# Nanobody substitutions against a DUF2218 protein

A lone tryptophan sits in a strand near the C-terminus of our target, a DUF2218 domain-containing protein from Parapedobacter.

Target sequence: MKKSISIIQTQAASSYIGKLCRHFRHKTEATYTPTTGRAIFPFGTCEMIAKPDQLVFDITASNAEDIEKIKGVLVRHLLKFSYKEELIIEWQDDMASSTD

Starting nanobody (VHH): QVQLVETGGGLVQPGGSLRLSCTASGFTLGSSNMNWVRQAPGKGLEWLSGISGSTGSTYYADSVKGRFTISRDNAKNTLYLQMNSLQPDDTAVYFCAKSLLVLRRGGARPVFNIWGQGTQVTVSS

A model of the two together, with the target as the first chain:
């Protein structure tokens, strides 16, 4: 399994998780709480965590091509919802070996 | 210290080829979105090519597509740009840079947060 993590600085993490998961449930299994989200795609899974100043995406798939598919889905939809602010996205691949 | 160091620039005749190298220290190049950008004399920055950290997928500006090839050697923590069919308009300082994706009104844009010092490429008869 391949993993990738992004930690995005924002005060609106809970709102983004809700908007993303409500959008995704039209096509796939997606559930959320005020502080967490989970979307299960045919090609992998995205776990989401809302912290007061951070949105965390933790994505898992069987191969790197599918990881990139999930990244694309997340970025395209987050762009639509983040019109009020600028978000900086960096992906950290292979985070399973990290002790952080 | 985070650092990028470009080498391999020089003088080349029109139609010639050159390979640039960019060695990273202080971070893992193979996990990062890496790019080549150039600046011609008196001009702004021009993005040329990028490679995705996770997939190794490659991307090219139309101006260099088919002539330039980006690649990397993760064991050496080194990025490459193979440049073929060089013309005088390719004369520039060539930089490697690590990018982040920025989402803002108007779309997603790369932002280059770590830059090398650049290497001069001159194409002249």

Each trial made one substitution in the best design so far. Numbering runs sequentially along each chain, with no antibody scheme applied. Both the structures and the changes in binding were computed, not measured.

## 1. S54K

According to the prediction, the S54K variant bound worse than the starting design. It put a long, positive lysine into the binder's CDR2 loop. Neither design could be placed reliably on the target, so contacts offered no explanation.

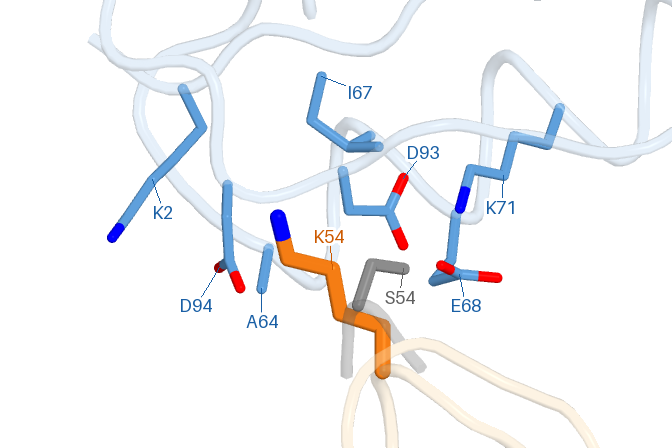
S54K near target E68 and D93, with the old side chain gray, the new one orange and target residues blue. Here and below, any dashes link polar atoms that lie close in one sampled model; some don't hold up in repeat predictions, and the text doesn't count them.

## 2. L100D

L100D appeared to impair predicted binding. A hydrophobic CDR3 leucine became an acid, but with the binding mode unresolved, the cause was unclear.

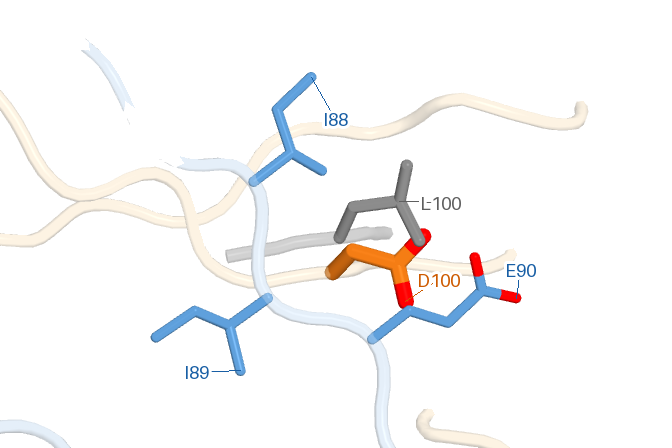
L100D beside target I88, I89 and E90.

## 3. R104K

R104K on the binder left computed binding about flat and was not kept. This CDR3 swap preserved the positive charge, and the binder's placement stayed uncertain.

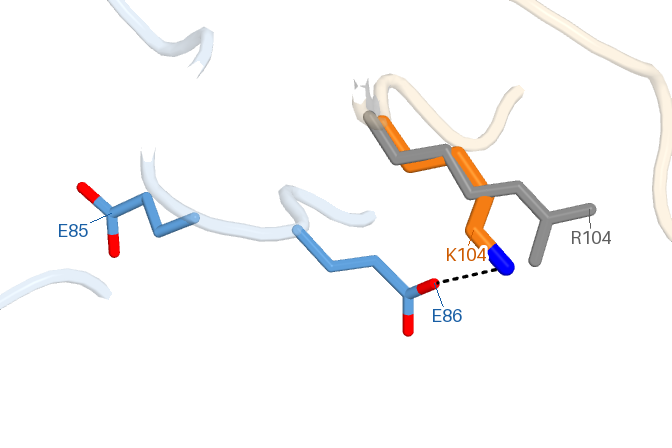
R104K with target E85 and E86.

## 4. L103F

The L103F variant was predicted to bind worse than the start. Phenylalanine kept this CDR3 position hydrophobic while adding bulk, though no dependable structure showed whether size mattered.

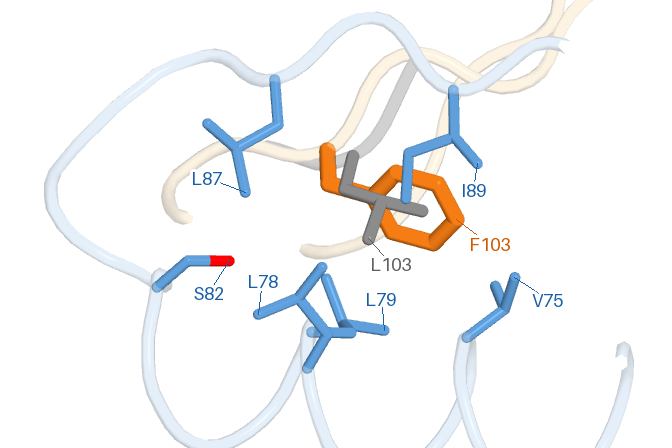
L103F among target V75, L78, L79 and I89.

## 5. L103D

L103D appeared to weaken modelled binding. With both a ring and an acid faring worse, leucine's shape and greasiness might each have mattered, but there were no trustworthy contacts to check.

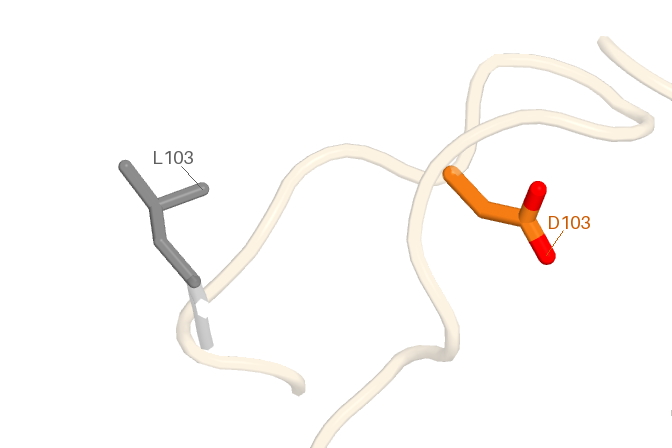
L103D, with the old binder laid onto the new pose and no target residue near enough to draw.

## 6. S54Y

S54Y sent predicted binding down relative to the start. Tyrosine retained a hydroxyl but carried it on a large ring, and the complex remained too uncertain to interpret.

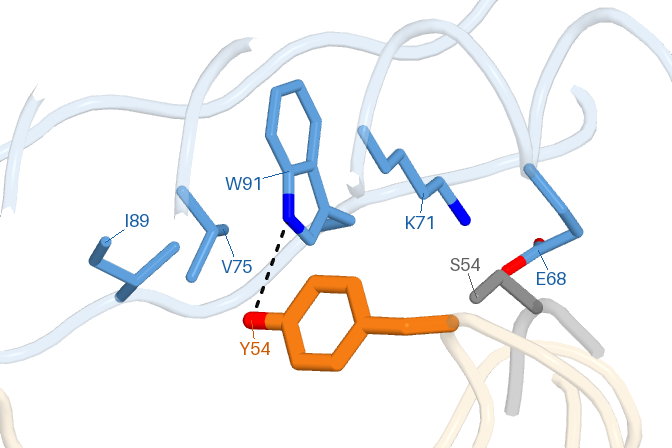
S54Y near target E68, K71 and W91, with the old binder laid onto the new pose.

## 7. L101Y

According to the prediction, the L101Y variant bound worse. This aromatic replacement in CDR3 yielded no credible placement either, and the starting design stayed in front.

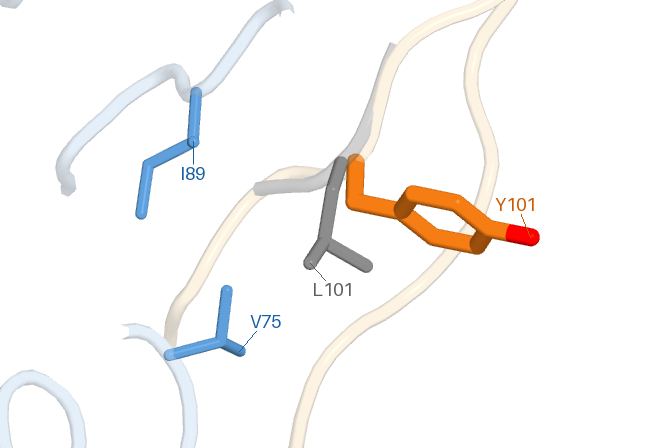
L101Y beside target V75 and I89.

## 8. S32F

S32F appeared to improve predicted binding greatly, giving a new best design so far. The binder now had a well-defined position, with F32 in CDR1 lying against target E90, W91 and Q92. The broad ring probably covered the strand around the tryptophan as a small serine could not.

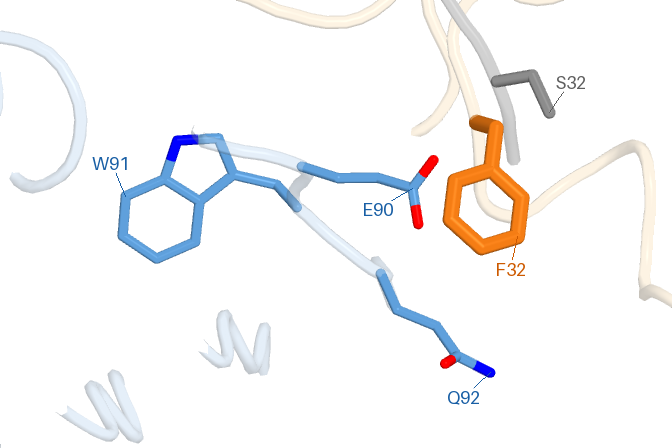
S32F with target E90, W91 and Q92.

## 9. K98E

K98E took computed binding far below that of the S32F design. Binder K98, at the base of CDR3, had formed a salt bridge with target E90. Reversing the charge likely turned attraction into repulsion, and the variant could no longer be placed with confidence.

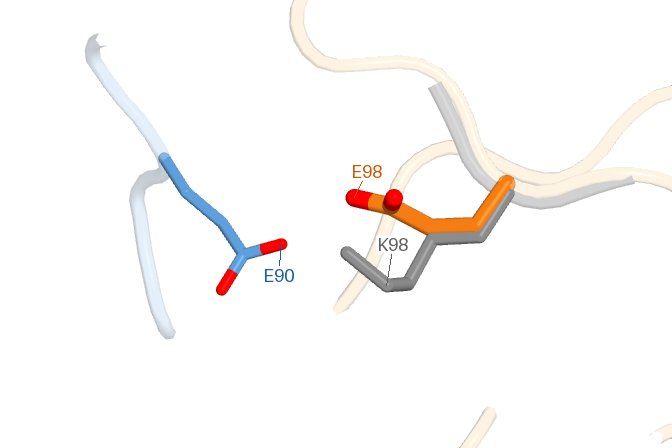
K98E and target E90, with the variant laid onto the earlier design's pose.

## 10. S31R

The S31R variant was predicted to bind much like the best design so far and was set aside. Like serine, arginine at this CDR1 position touched target Q92 and D93, paired backbones with D93 and hydrogen-bonded to that backbone through its side chain. Binder R72 lost its packing and salt bridge with target D100, at no evident net cost.

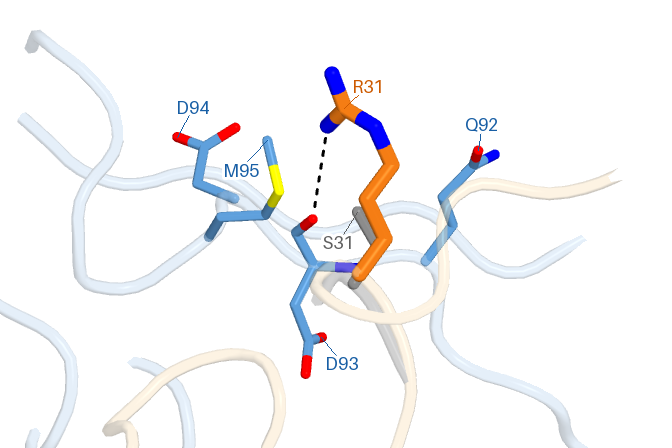
S31R alongside target Q92, D93, D94 and M95.

## 11. L103F

L103F, now alongside F32, appeared to impair modelled binding severely. Binder L103 had nestled among target V75, L78, L79 and I89 while its backbone hydrogen-bonded to that of target L87. With phenylalanine, the placement became unreliable, suggesting that this hydrophobic patch between helix and strand could not accommodate a rigid ring.

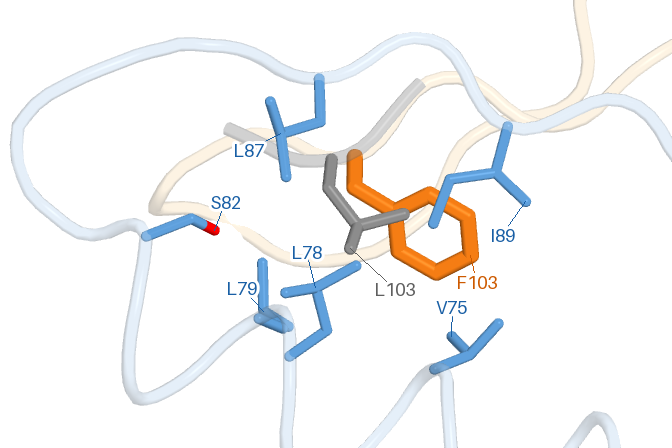
L103F with target V75, L78, L79, L87 and I89.

## 12. L101Y

L101Y on the S32F design drove predicted binding sharply down. The backbone hydrogen bond to target I89 survived, but leucine's contact with target V75 vanished. Tyrosine presumably fitted poorly against the helix, and a new contact between binder T55 and target E68 did not compensate.

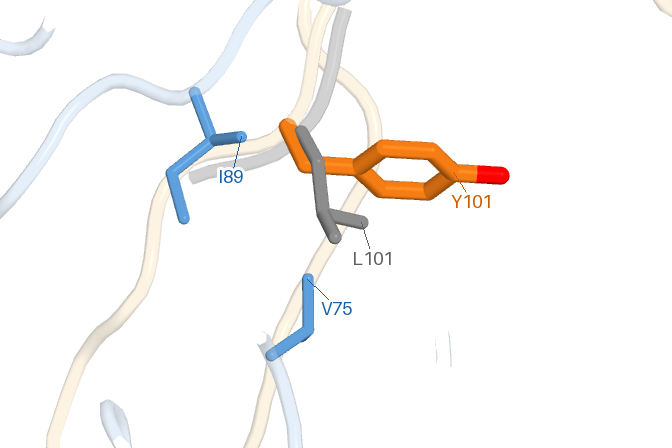
L101Y near target V75 and I89.

## 13. S31F

According to the prediction, the S31F variant bound worse than the best design so far. Phenylalanine kept the packing and backbone pairing but could not make the side-chain hydrogen bond to target D93's backbone that serine and arginine shared. That may explain the drop, although binder T28 also lost contact with target M95, and binder N113 its hydrogen bond to target E90.

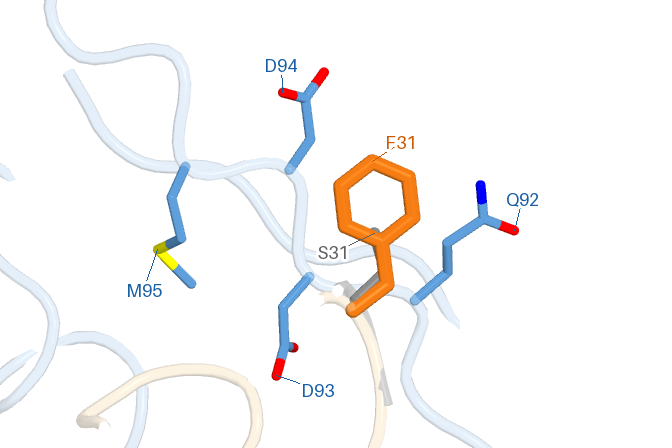
S31F beside target Q92, D93 and M95.

## 14. S54K

S54K, this time with F32 present, appeared to damage computed binding badly. Serine's side-chain hydrogen bonds to target E68 and D93 disappeared, as did the bond from binder N113 to target E90. Lysine reached target D93 and D94, and binder T55 met target E68, but the new charge lay close to target K2. Repulsion there probably added to the cost of the lost bonds.

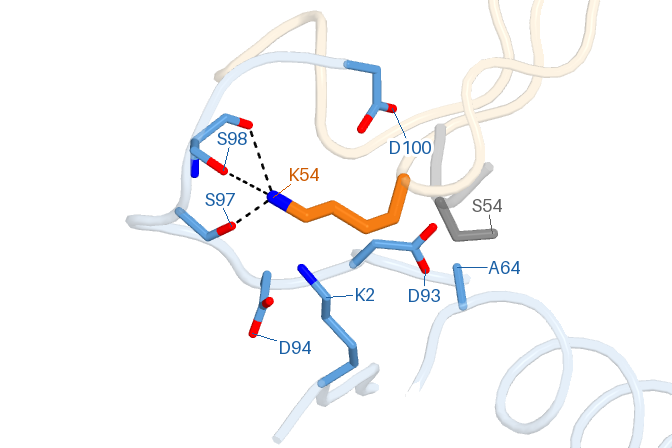
S54K among target K2, D93 and D94.

## 15. S54N

S54N left predicted binding roughly level, so serine stayed. Asparagine kept a hydrogen bond to target E68, traded the side-chain bond to D93 for one to the backbone of A64, and rested against A64 and I67. Binder R72 lost its packing against target D100. Unlike lysine or tyrosine, a compact, neutral, polar residue seemed acceptable here.

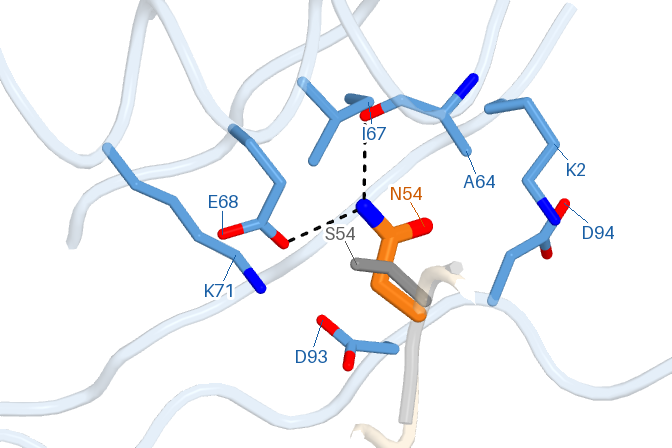
S54N with target A64, I67, E68 and D93.

## 16. L103Y

The L103Y variant was predicted to bind far worse, with no reliable placement. Tyrosine brought both bulk and a hydroxyl to where leucine had met target V75, L78, L79 and I89. Since phenylalanine also fared badly, the ring alone may have been the obstacle.

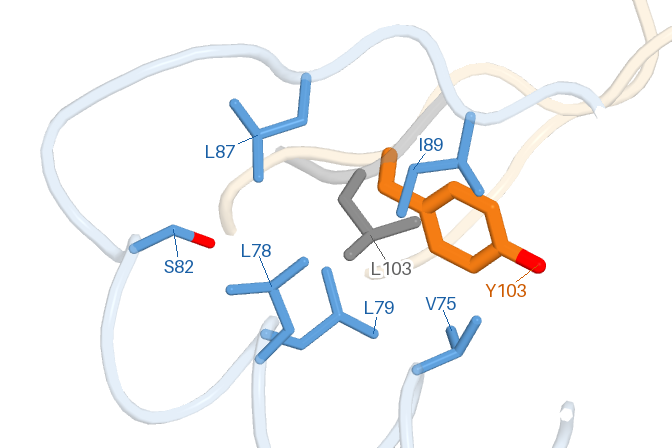
L103Y among target V75, L78, L79 and I89.

## 17. G107I

G107I appeared to improve modelled binding and was carried forward with S32F. Isoleucine, like the glycine before it, only grazed target L79. Its CDR3 neighbours made the new contacts: binder R105 with target Y83, and binder A108 with target L79. Replacing flexible glycine may have favored a loop shape that brought them in.

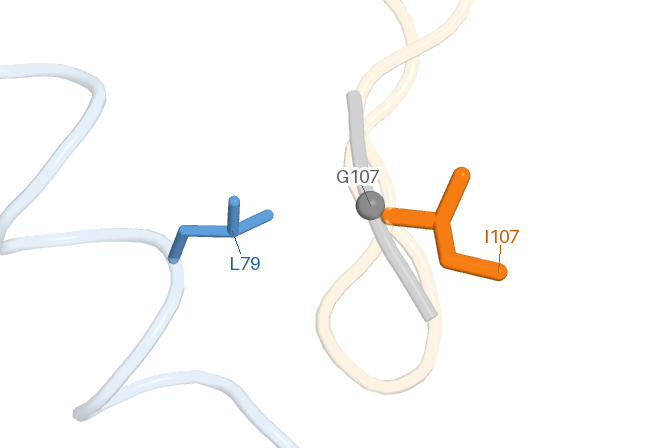
G107I near target L79.

## 18. G53S

G53S raised predicted binding further and joined the best design so far. Glycine at this CDR2 position had scarcely reached target D93, whereas serine sat against it and formed a hydrogen bond. A small hydroxyl donor plausibly suited the aspartate without crowding it.

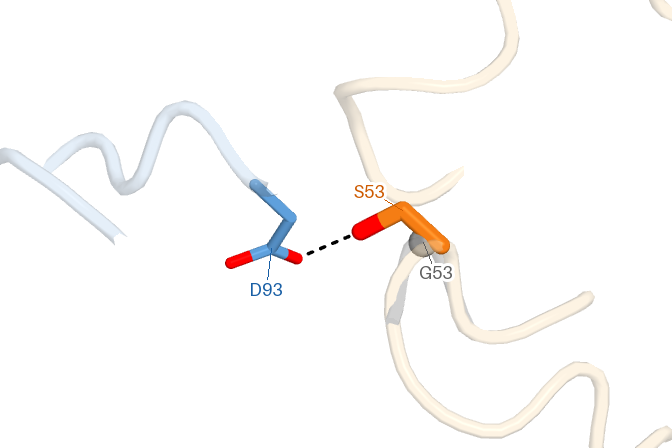
G53S beside target D93.

## 19. V102N

According to the prediction, the V102N variant bound far worse than the best design so far. Valine had lain against target E86, which asparagine only brushed. Binder L103 also lost its packing with target L87, and binder A108 with target L79. Branched valine favors an extended backbone, so it may have held this stretch of CDR3 in line.

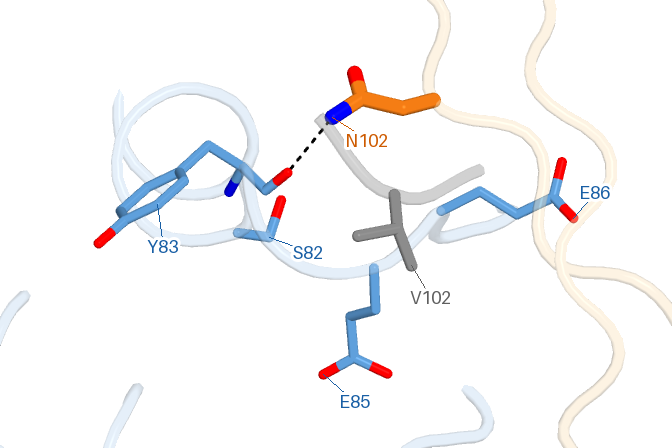
V102N near target Y83, E85 and E86, with the old binder laid onto the new pose.

## What this target wants

The best design overall combined S32F, G53S and G107I. It was predicted to bind far better than the start, through a confidently modelled interface.

Final sequence: QVQLVETGGGLVQPGGSLRLSCTASGFTLGSFNMNWVRQAPGKGLEWLSGISSSTGSTYYADSVKGRFTISRDNAKNTLYLQMNSLQPDDTAVYFCAKSLLVLRRGIARPVFNIWGQGTQVTVSS

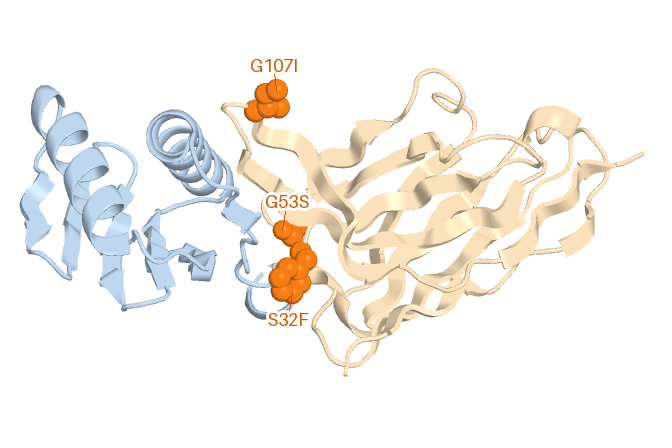
The final complex, with the target pale blue, the binder pale orange and the side chains changed by S32F, G53S and G107I as orange spheres.

The predictions favored a binder that follows the target's strand from L87 to D93, pairing with its backbone through binder positions 103, 101 and 31. In CDR1, the largest gain came from phenylalanine at 32 covering target E90 to Q92, while position 31 did best with a side chain able to donate a hydrogen bond.

In CDR3, they favored a positive K98 opposite target E90 and aliphatic residues at 100 to 103, with leucines at 101 and 103 facing the target's hydrophobic helix surface. Isoleucine at 107 seemed to help through loop shape, and 104 accepted either arginine or lysine in the poorly defined starting design. In CDR2, small polar residues at 53 and 54 suited target D93 and E68.

By these predictions, the things to avoid in the binder were aromatic rings at 31, 54, 101 and 103, acids at 98, 100 and 103, asparagine at 102, and lysine at 54, where an otherwise acidic patch of the target has a lysine of its own.